User: Which surface of the target does this antibody Fv cover? The target is L-rhamnose mutarotase from Paraburkholderia xenovorans.

Target: METIAFRMVLNPGMREEYERRHAQIWPELVDALHNAGVRDYRIFFDPDSHHLFAMLTRHNHHTMNELPQLDVMRKWWDYMADIMQTAADHTPLQQPLEPVFHLNSLS

Starting design: VH: QVQLVQSGAEVKKPGASVKVSCKASGYKFDDYNINWMRQAPGQGLEWMGWIRPITDFSTYADKFQGRVTFTLDTSISTAYMELSRLRSDDTAVYYCARSNTGKPRMELDYWGQGTLVTVSS VL: DVVMTQSPLSLPVTLGQPASISCRSSQSLLFSGGENFLHWYLQKPGQSPQLLIYLASNRASGVPDRFSGSGSGTDFTLKISRVEAEDVGVYYCMQALYKQITFGQGTKLEIK

Structure prediction before any mutation:
């Protein structure tokens, strides 16, 4: 299992809509993410910058790099493209974040 | 062999609409987006938008939002572009071109031959 | 929208001599993973555009190796090592990183 983090950008005024769409996340998309090896996935919103900060755990042999080839992933990104910054093909624009500290939870 | 074959030249009056077809062959139609561009006489290329066959989703360049519509007939591997409320400055050659739908890079590797649309009174 | 600025707009070149075309983007075209979403096209007289270079530096199928692309971020260059008569036409850069795809103005290459 490994943890990664990245930043995305939400369009101004779209926080409630972003929350609403994820509250109604498609079951097929959830299955696709789990099948790719994605696990604990959390997204935080910074209202000052409109950045979305994502952190997830995934299997060491995950297939997240294959998600763009799935119809359900493309459908979700087409659906989300009107409320966030994306590439021309509607892949979300993201900036990888580098780990700088991990406090172990158990002793 | 990959081909995109467009419909023939059109002459239209201001206020009319035009519908240009783009028939694909030599590849699986669902694997590629169809992009639309235009080029006014003596001018550069201008992107108009694209349509993804597998999702039937269209995105339009802001300049054309509200005047352009992309449609598909997947049974004959054909994409259509319809531009409404034509003006004389819509006179241009209109092109279709494909981009791989599973890759974000959106390079346009094969282009149609172009369709001249002339708008004059 | 991202503005793509080509320089020069007109490029007269002697046969057999090198040519260089610049393309600048108002925003970085570097995608996560290190690739630049910049593509080059050649439109020969009376023809449709054809893909020449993709992802800043990769030659498309069938493109002679006298064509090369370079650059990253906001500054990109197309070079022709030895110009041939068949290279006449208008060269366009295109960015495909952002939602609104945009082209440069075009650079017309002519033999003088």
């Amino acid at each position: 299992m490994e943890t990664i983090a990245f930043r995305m950008v939400l369009n101004p005024g779209m926080r409630e809509e972003y929350e609403r769409r994820h509250a109604q996340i498609w079951p097929e998309l959830v299955d696709a993410l789990h099948n790719a090896g994605v696990r604990d996935y959390r997204i935080f919103f910074d209202p000052d910058s409109h950045h979305l900060f994502a952190m997830l755990t995934r299997h060491n042999h995950h297939t997240m790099n294959e998600l763009p080839q799935l119809d359900v992933m493309r459908k979700w990104w087409d659906y989300m493209a009107d409320i966030m910054q994306t590439a021309a093909d509607h892949t979300p624009l993201q900036q990888p974040l580098e780990p700088v500290f991990h406090l172990n939870s158990l002793s | 062999q990959v081909q995109l074959v467009q419909s023939g030249a059109e002459v239209k009056k201001p206020g009319a609409s035009v519908k240009v077809s783009c028939k694909a062959s030599g590849y699986k139609f669902d694997d590629y987006n169809i992009n639309w561009m235009r080029q006014a006489p003596g001018q550069g290329l201008e992107w108009m938008g694209w349509i993804r066959p597998i999702t039937d989703f269209s995105t339009y360049a802001d300049k054309f939002q509200g005047r352009v519509t992309f449609t598909l007939d997947t049974s004959i591997s054909t994409a259509y572009m319809e531009l409404s409320r034509l003006r004389s400055d819509d006179t241009a050659v209109y092109y279709c071109a494909r981009s791989n739908t599973g890759k974000p890079r959106m390079e346009l590797d094969y282009w149609g031959q172009g369709t001249l649309v002339t708008v004059s009174s | 929208d991202v503005v793509m600025t080509q320089s020069p707009l007109s490029l007269p070149v002697t046969l057999g001599q090198p040519a260089s075309i610049s393309c600048r983007s108002s925003q970085s075209l570097l995608f996560s993973g290190g690739e630049n979403f910049l593509h080059w096209y050649l439109q020969k007289p009376g023809q449709s555009p054809q893909l020449l270079i993709y992802l800043a530096s990769n030659r498309a199928s069938g493109v002679p190796d006298r064509f090369s692309g370079s650059g990253s971020g906001t500054d990109f260059t197309l070079k022709i090592s030895r110009v041939e008569a068949e290279d006449v036409g208008v060269y366009y850069c295109m960015q495909a990183l952002y939602k609104q795809i945009t082209f440069g103005q075009g650079t017309k290459l002519e033999i003088k």

Model: It covers a helical face bearing D71, R74, K75 and D78, and the following loop, M84 to P96. The structures and binding outcomes here are all computed predictions, not measurements.

Binder residues are marked HC or LC for heavy or light chain, and unmarked residues are the target's. Numbering runs sequentially along each chain. Each design is built on and compared with the best so far, called the reference.

User: HC R52Y, G102D and M106W, with LC Y98V: good idea or bad idea for binding?

Model: HC R52 forms a salt bridge with D78, hydrogen-bonds to D89's backbone and lies against R74. HC G102 grazes the target, HC M106 touches D89, and LC Y98 touches L93. Bad idea; predicted binding drops sharply. No reliable pose emerges, so the cause is unclear.

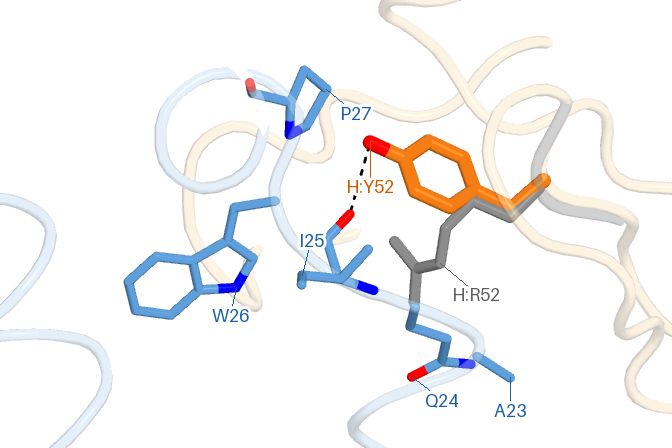
HC R52Y near target Q24 and W26, with the old binder overlaid on the new pose, the old side chain gray, the new orange and target residues blue. Here and below, any dashes link polar atoms that lie close in one sampled model; some don't hold up in repeat predictions, and the text doesn't count them.

User: Would ordering HC F57R and T59S with LC F31M and K99S give me a better binder?

Model: HC F57 rests on D78 and H90, HC T59 brushes H90, LC F31 touches L93, and LC K99 hydrogen-bonds to the backbones of A81 and M84. No, a far worse predicted binder. Its placement is uncertain, but losing two aromatic rings and the lysine's bonds could explain it.

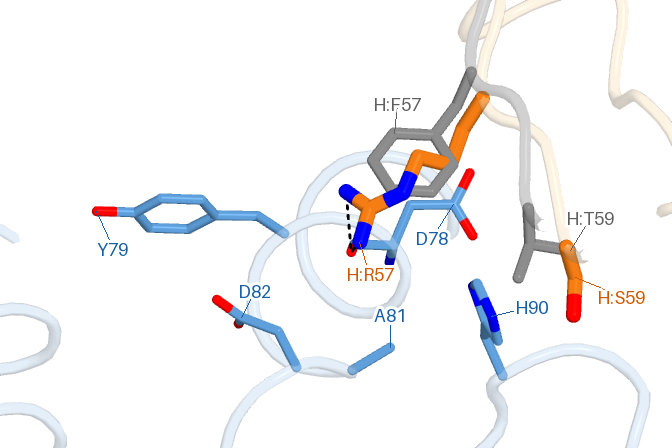
HC F57R and T59S near target D78 and H90.

User: Which direction does affinity move with HC I54Q and G102F plus LC A96Y and L97F?

Model: HC I54 touches D71, and LC L97 contacts L93 and pairs with A88's backbone. The other two make only glancing contact. Downward, in the prediction. Three added rings may crowd the interface, though the pose is too uncertain to tell.

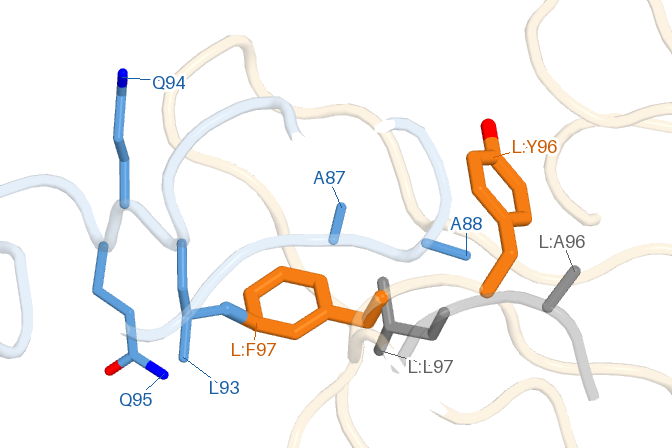
LC L97F and A96Y near target A88 and L93.

User: Does HC P104S with LC S32N, L97I and Y98T make it stickier?

Model: HC P104 skims D89 and T91, LC S32 touches P96, and LC L97 and LC Y98 both lean on L93. Yes, it is predicted to be much stickier, and becomes the reference.

HC S104 hydrogen-bonds to D89 and T91, and LC N32 to Q94's backbone. LC I97 loses its backbone bond to A88, but LC A96 and LC T98 each gain one. Better hydrogen bonding along the loop probably helps, though no single mutation can take the credit.

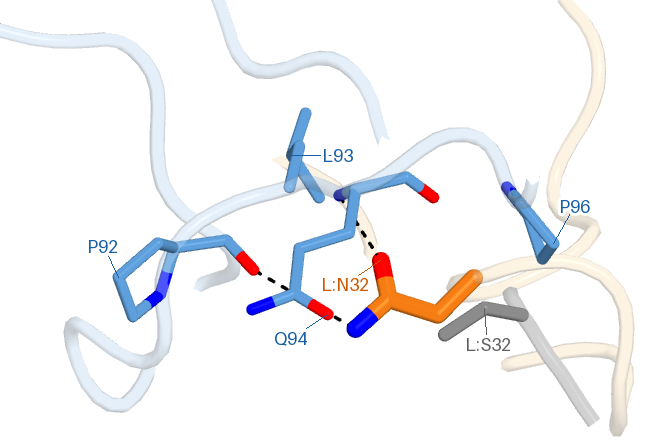
LC S32N near target Q94 and P96.

User: What would you expect from HC G102K with LC N32D, G33N and T98V?

Model: Both glycines only skim the target, while LC N32 bonds to Q94 and LC T98 to A88. Expect roughly unchanged binding, so the reference stays. HC K102 reaches Q69, LC D32 still bonds to Q94, and LC V98 keeps the backbone pairing. LC K99 loses some packing, perhaps offsetting any gain.

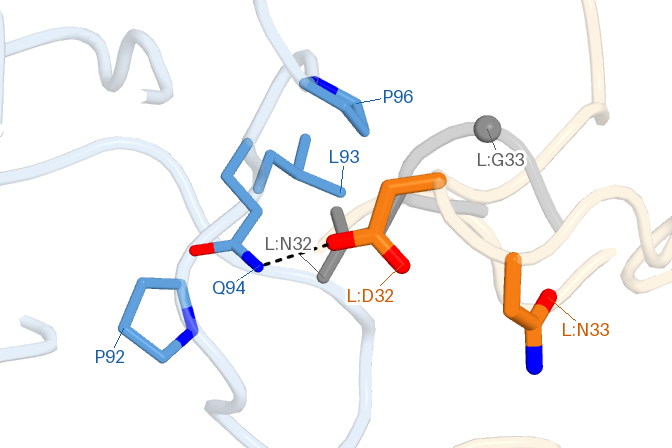
LC N32D and G33N near target Q94 and P96.

User: HC W50N, F57P, G102N and M106Y: good idea or bad?

Model: HC W50 bonds to A88's backbone and covers D89 and H90. HC F57 also covers H90, HC M106 meets A88 and D89, and HC G102 hardly touches. Bad idea; modelled binding falls steeply, with no dependable pose. Stripping both rings from around H90 is a plausible cause.

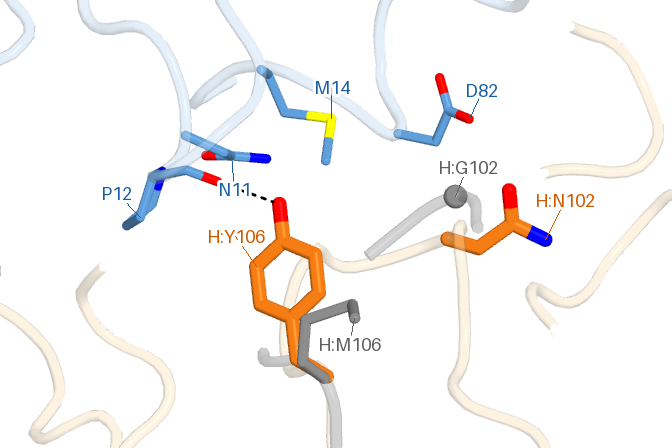
HC M106Y and G102N near target N11 and D82, with the old binder overlaid on the new pose.

User: Would LC F31S alone give me a better binder?

Model: LC F31 lies across A87, T91 and L93. No, a much worse one, by prediction. Serine makes no lasting contact, and new HC contacts fail to compensate. This patch of the loop apparently needs a large nonpolar partner.

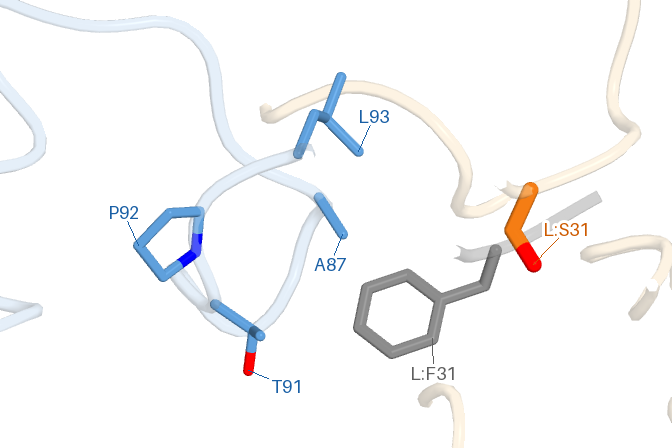
LC F31S near target A87, T91 and L93.

User: Which way does affinity go with LC T98L?

Model: LC T98 pairs backbone to backbone with A88. Nowhere; predicted affinity stays put. Leucine keeps that bond, presumably because a main-chain contact depends little on the side chain.

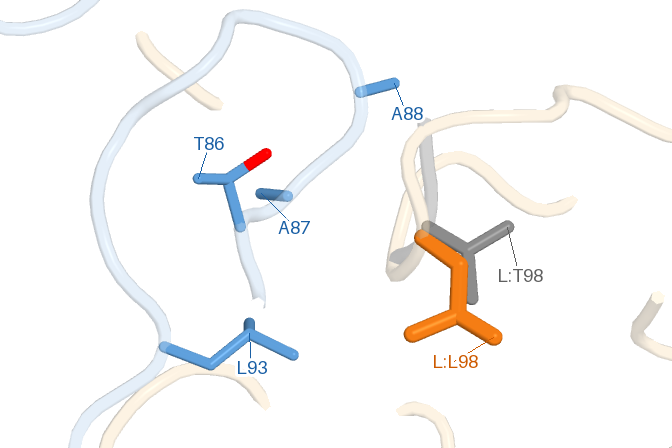
LC T98L near target A88 and L93.

User: Does HC R52E make it stickier?

Model: HC R52 bridges to D78 and bonds to D89's backbone, but sits close to the likewise positive R74. No, far less sticky in the prediction, with no trustworthy pose. Glutamate might suit R74, but it probably brings a negative charge too near D78 and D89.

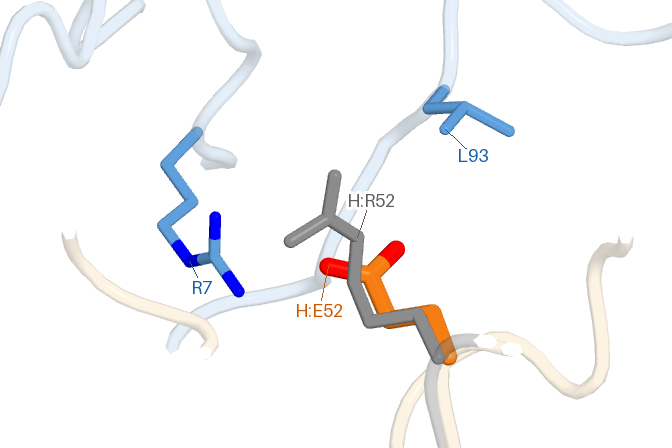
HC R52E near target R7 and L93, with the old binder overlaid on the new pose.

User: What should I expect from HC T101E, G102V and M106S with LC A96Y?

Model: HC T101 has a backbone hydrogen bond with R74, HC G102 grazes Q69, HC M106 covers A88 and D89, and LC A96 pairs with A88. Expect weaker binding, though with some doubt. LC Y96 keeps its pairing, but HC E101 only rests against R74 and HC S106 scarcely reaches D89. The lost bond and methionine packing may be the cost.

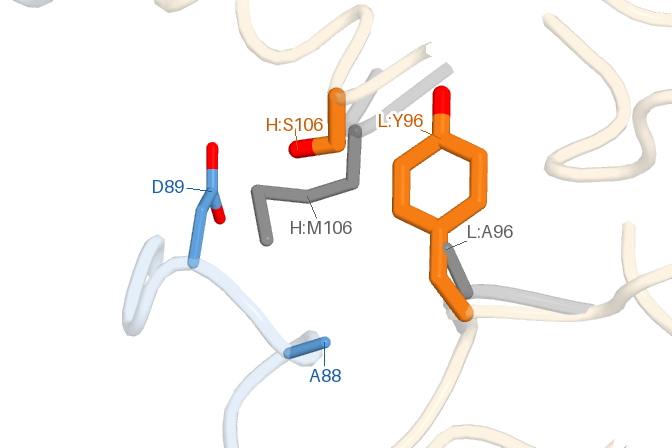
LC A96Y and HC M106S near target A88 and D89.

User: HC N33Y, I54S and G102K with LC F37L: good idea or bad?

Model: HC N33 has no stable contact, HC I54 touches D71, HC G102 grazes Q69, and LC F37 touches A87. Good idea; predicted affinity rises, and this becomes the reference.

HC K102 lies against Q69 and HC T59 now meets H90, while the other three new residues make only light contact. Hydrogen bonds to D78 and D89 disappear, so the contacts don't clearly explain the gain.

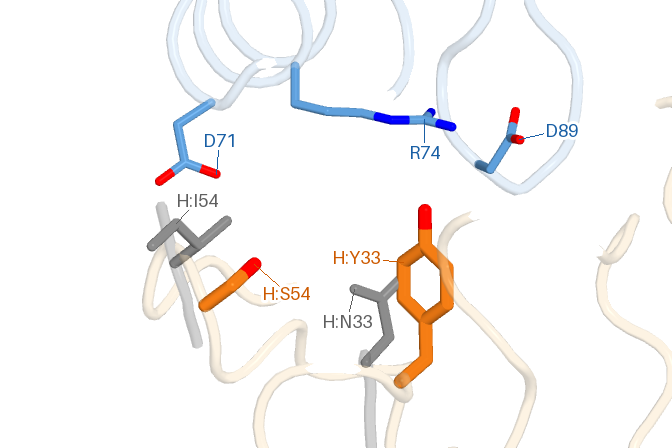
HC I54S and N33Y near target D71, R74 and D89.

User: Would ordering HC R52E and F57R with LC T98F and K99V improve on that?

Model: HC R52 and HC F57 both engage D78, LC T98 pairs with A88, and LC K99 bonds to the backbones of A81 and M84. No, the predicted binder is far worse, without a settled pose. HC R52E is damaging alone in an earlier design and may be enough here.

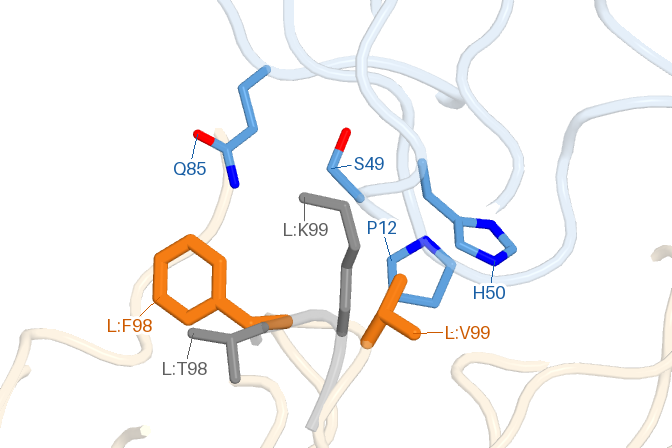
LC K99V and T98F near target H50 and Q85, with the old binder overlaid on the new pose.

User: Where does affinity move with HC R52N?

Model: HC R52 still bridges to D78 beside R74. Nowhere; computed affinity holds. Asparagine makes no steady contact, but HC Y33 now bonds to R74 and HC S54 to D71. The salt bridge seems dispensable in this background, suggesting that glutamate's problem is its charge.

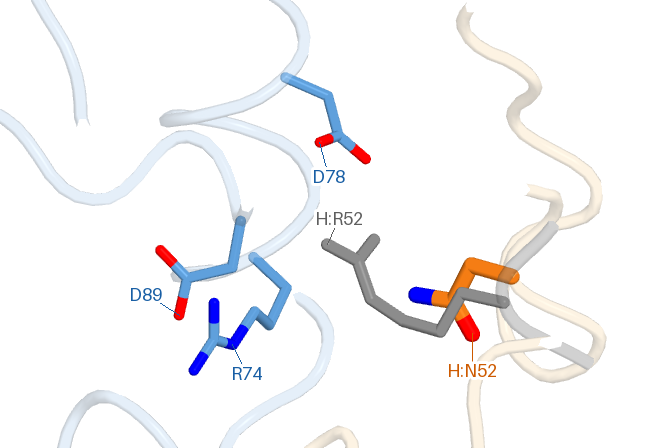
HC R52N near target R74, D78 and D89.

User: Is it stickier with HC K102Y?

Model: HC K102 rests on Q69. Yes, it is predicted to be stickier, making it the new reference. The tyrosine has no persistent target contact, but HC S104 recovers its hydrogen bonds to D89 and T91. The benefit may be indirect, through the shape of the CDR-H3 loop that carries both residues.

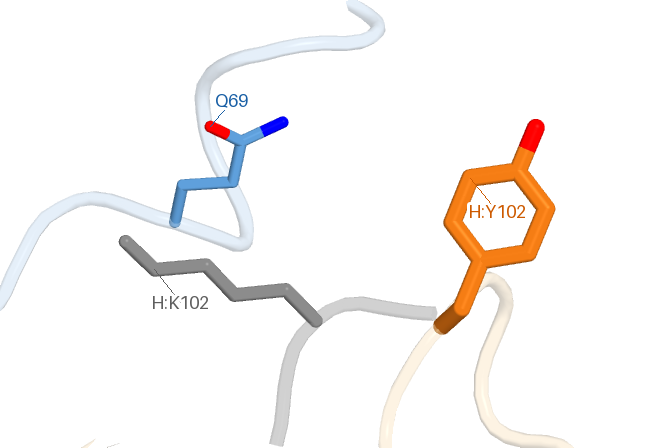
HC K102Y near target Q69.

User: What would you expect from HC Y33N and S104I with LC N32S and T98V?

Model: HC Y33 touches D89, HC S104 bonds to D89 and T91, LC N32 to Q94, and LC T98 to A88. Expect about the same binding. HC N33 loses contact, but HC I104 nestles against A87, D89 and T91 with a backbone bond to D89, and both LC bonds survive. Packing seems able to replace the serine's polar contacts.

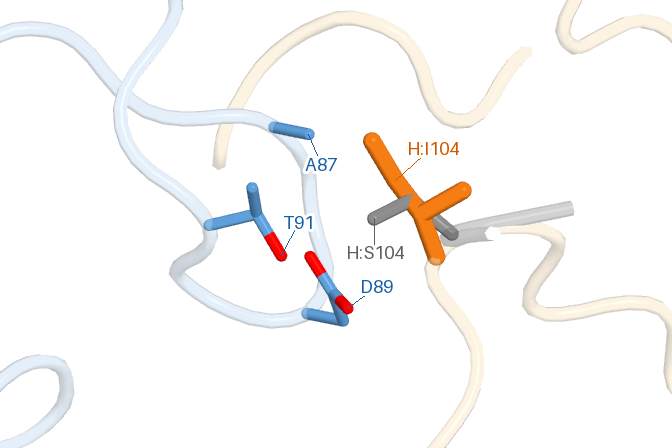
HC S104I near target A87, D89 and T91.

User: HC Y33R, S54K, T59Q and T101E: good idea or bad?

Model: HC Y33 touches D89 and HC T59 touches H90, while HC S54 skims D71 and HC T101 skims R74 and D89. Bad idea; predicted binding drops. HC K54 gains a salt bridge to D71 and HC Q59 a bond to H90. However, HC R33 puts positive charge beside R74, and HC S104 loses its D89 bond, which may outweigh those gains.

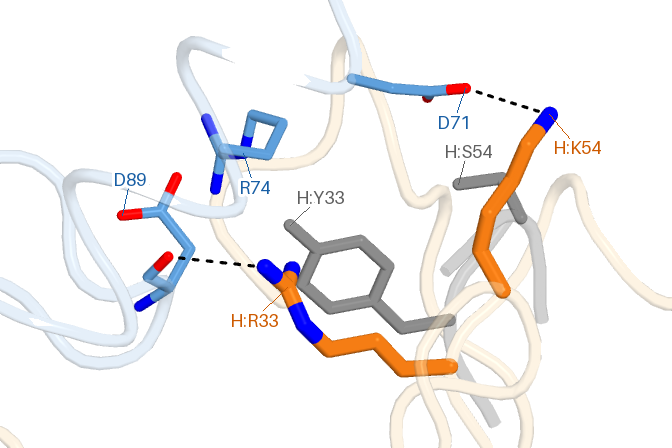
HC Y33R and S54K near target D71, R74 and D89.

User: Would ordering LC L37Y get me a better binder?

Model: LC L37 only brushes A87. No, a far worse one is predicted. Tyrosine presses on A87, while HC S104 loses both its hydrogen bonds. Earlier references accommodate phenylalanine here, so the extra hydroxyl, or a ring in this changed setting, may displace CDR-H3.

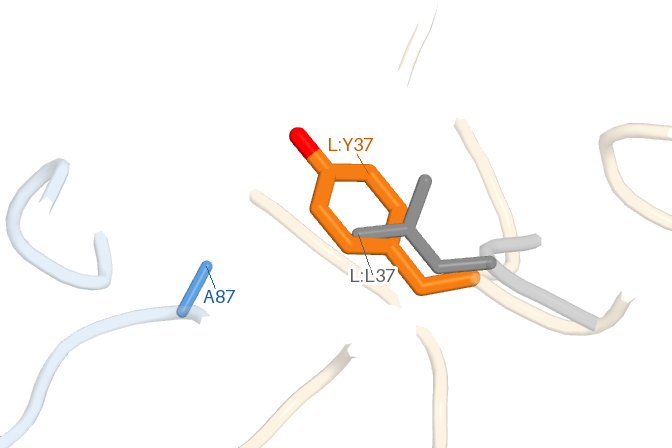
LC L37Y near target A87.

User: Which direction does affinity take with HC P53A, T55D and L108F plus LC E35N?

Model: Only HC T55 has steady contacts, with D71 and K75. Downward, as modelled. HC D55 still touches K75 but sits near the negative D78. Repulsion is plausible, although the other mutations could act indirectly.

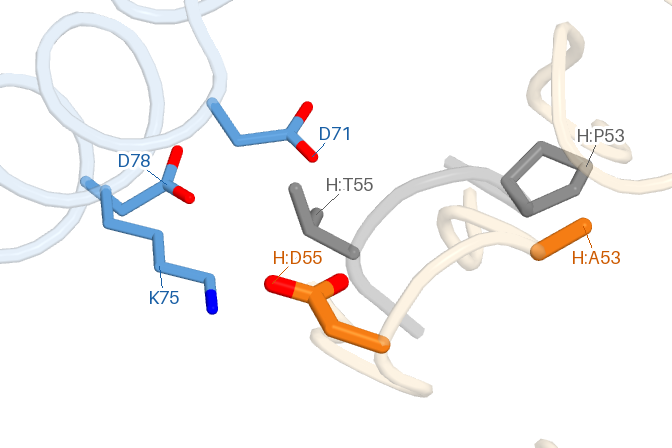
HC T55D and P53A near target D71, K75 and D78.

User: Do HC T55D, R105D and E107A with LC T98S make it stickier?

Model: HC T55 touches D71 and K75, LC T98 pairs with A88, and the other two lack stable contacts. No, it is predicted to be less sticky. LC S98 keeps the pairing, while HC D55 again lies near D78. That supports the repulsion idea without isolating it.

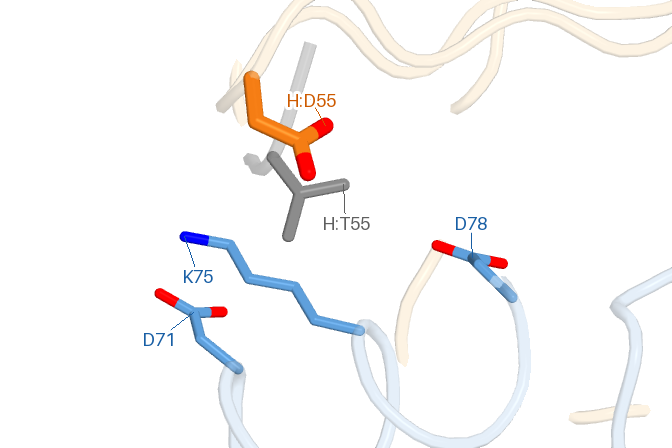
HC T55D near target D71, K75 and D78.

User: Which design comes out best overall?

Model: The one that adds HC K102Y, with predicted binding far better than the start. Relative to the start, it carries HC N33Y, I54S, G102Y and P104S, and LC S32N, F37L, L97I and Y98T.

Final design: VH: QVQLVQSGAEVKKPGASVKVSCKASGYKFDDYYINWMRQAPGQGLEWMGWIRPSTDFSTYADKFQGRVTFTLDTSISTAYMELSRLRSDDTAVYYCARSNTYKSRMELDYWGQGTLVTVSS VL: DVVMTQSPLSLPVTLGQPASISCRSSQSLLFNGGENLLHWYLQKPGQSPQLLIYLASNRASGVPDRFSGSGSGTDFTLKISRVEAEDVGVYYCMQAITKQITFGQGTKLEIK

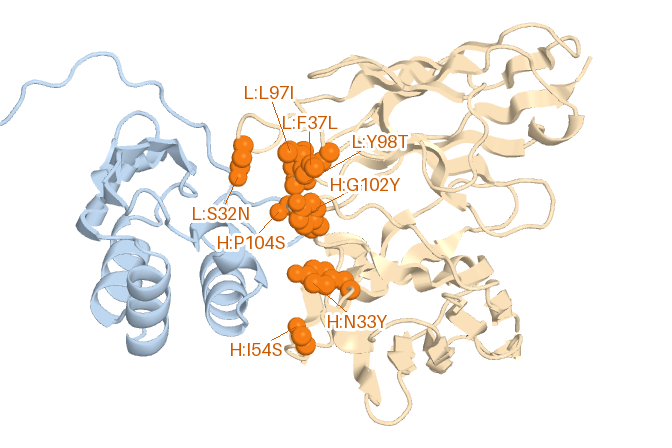
The whole final complex, with the target pale blue, the binder pale orange and side chains that differ from the start as orange spheres.

User: What does this target want from a binder?

Model: The predictions favor a close grip on the loop from A87 to Q94. Keep a large nonpolar side chain at LC F31, and preserve the backbone pairing of LC A96 and LC T98 with A88. LC position 98 accepts threonine, valine or leucine. HC position 104 can meet D89 and T91 through serine's hydrogen bonds or, apparently, isoleucine's packing. Tyrosine is favored over lysine at HC position 102, probably for indirect reasons.

The best designs also retain the aromatic HC W50 and HC F57 around H90, HC M106 against A88 and D89, and LC K99 donating hydrogen bonds to the target's backbone, though none of these is mutated alone.

Near the helix, the predictions favor arginine or asparagine over glutamate at HC position 52, and less certainly argue against aspartate at HC position 55 or arginine at HC position 33. They also disfavor tyrosine at LC position 37, where closer contact with A87 comes with the loss of hydrogen bonds to the loop.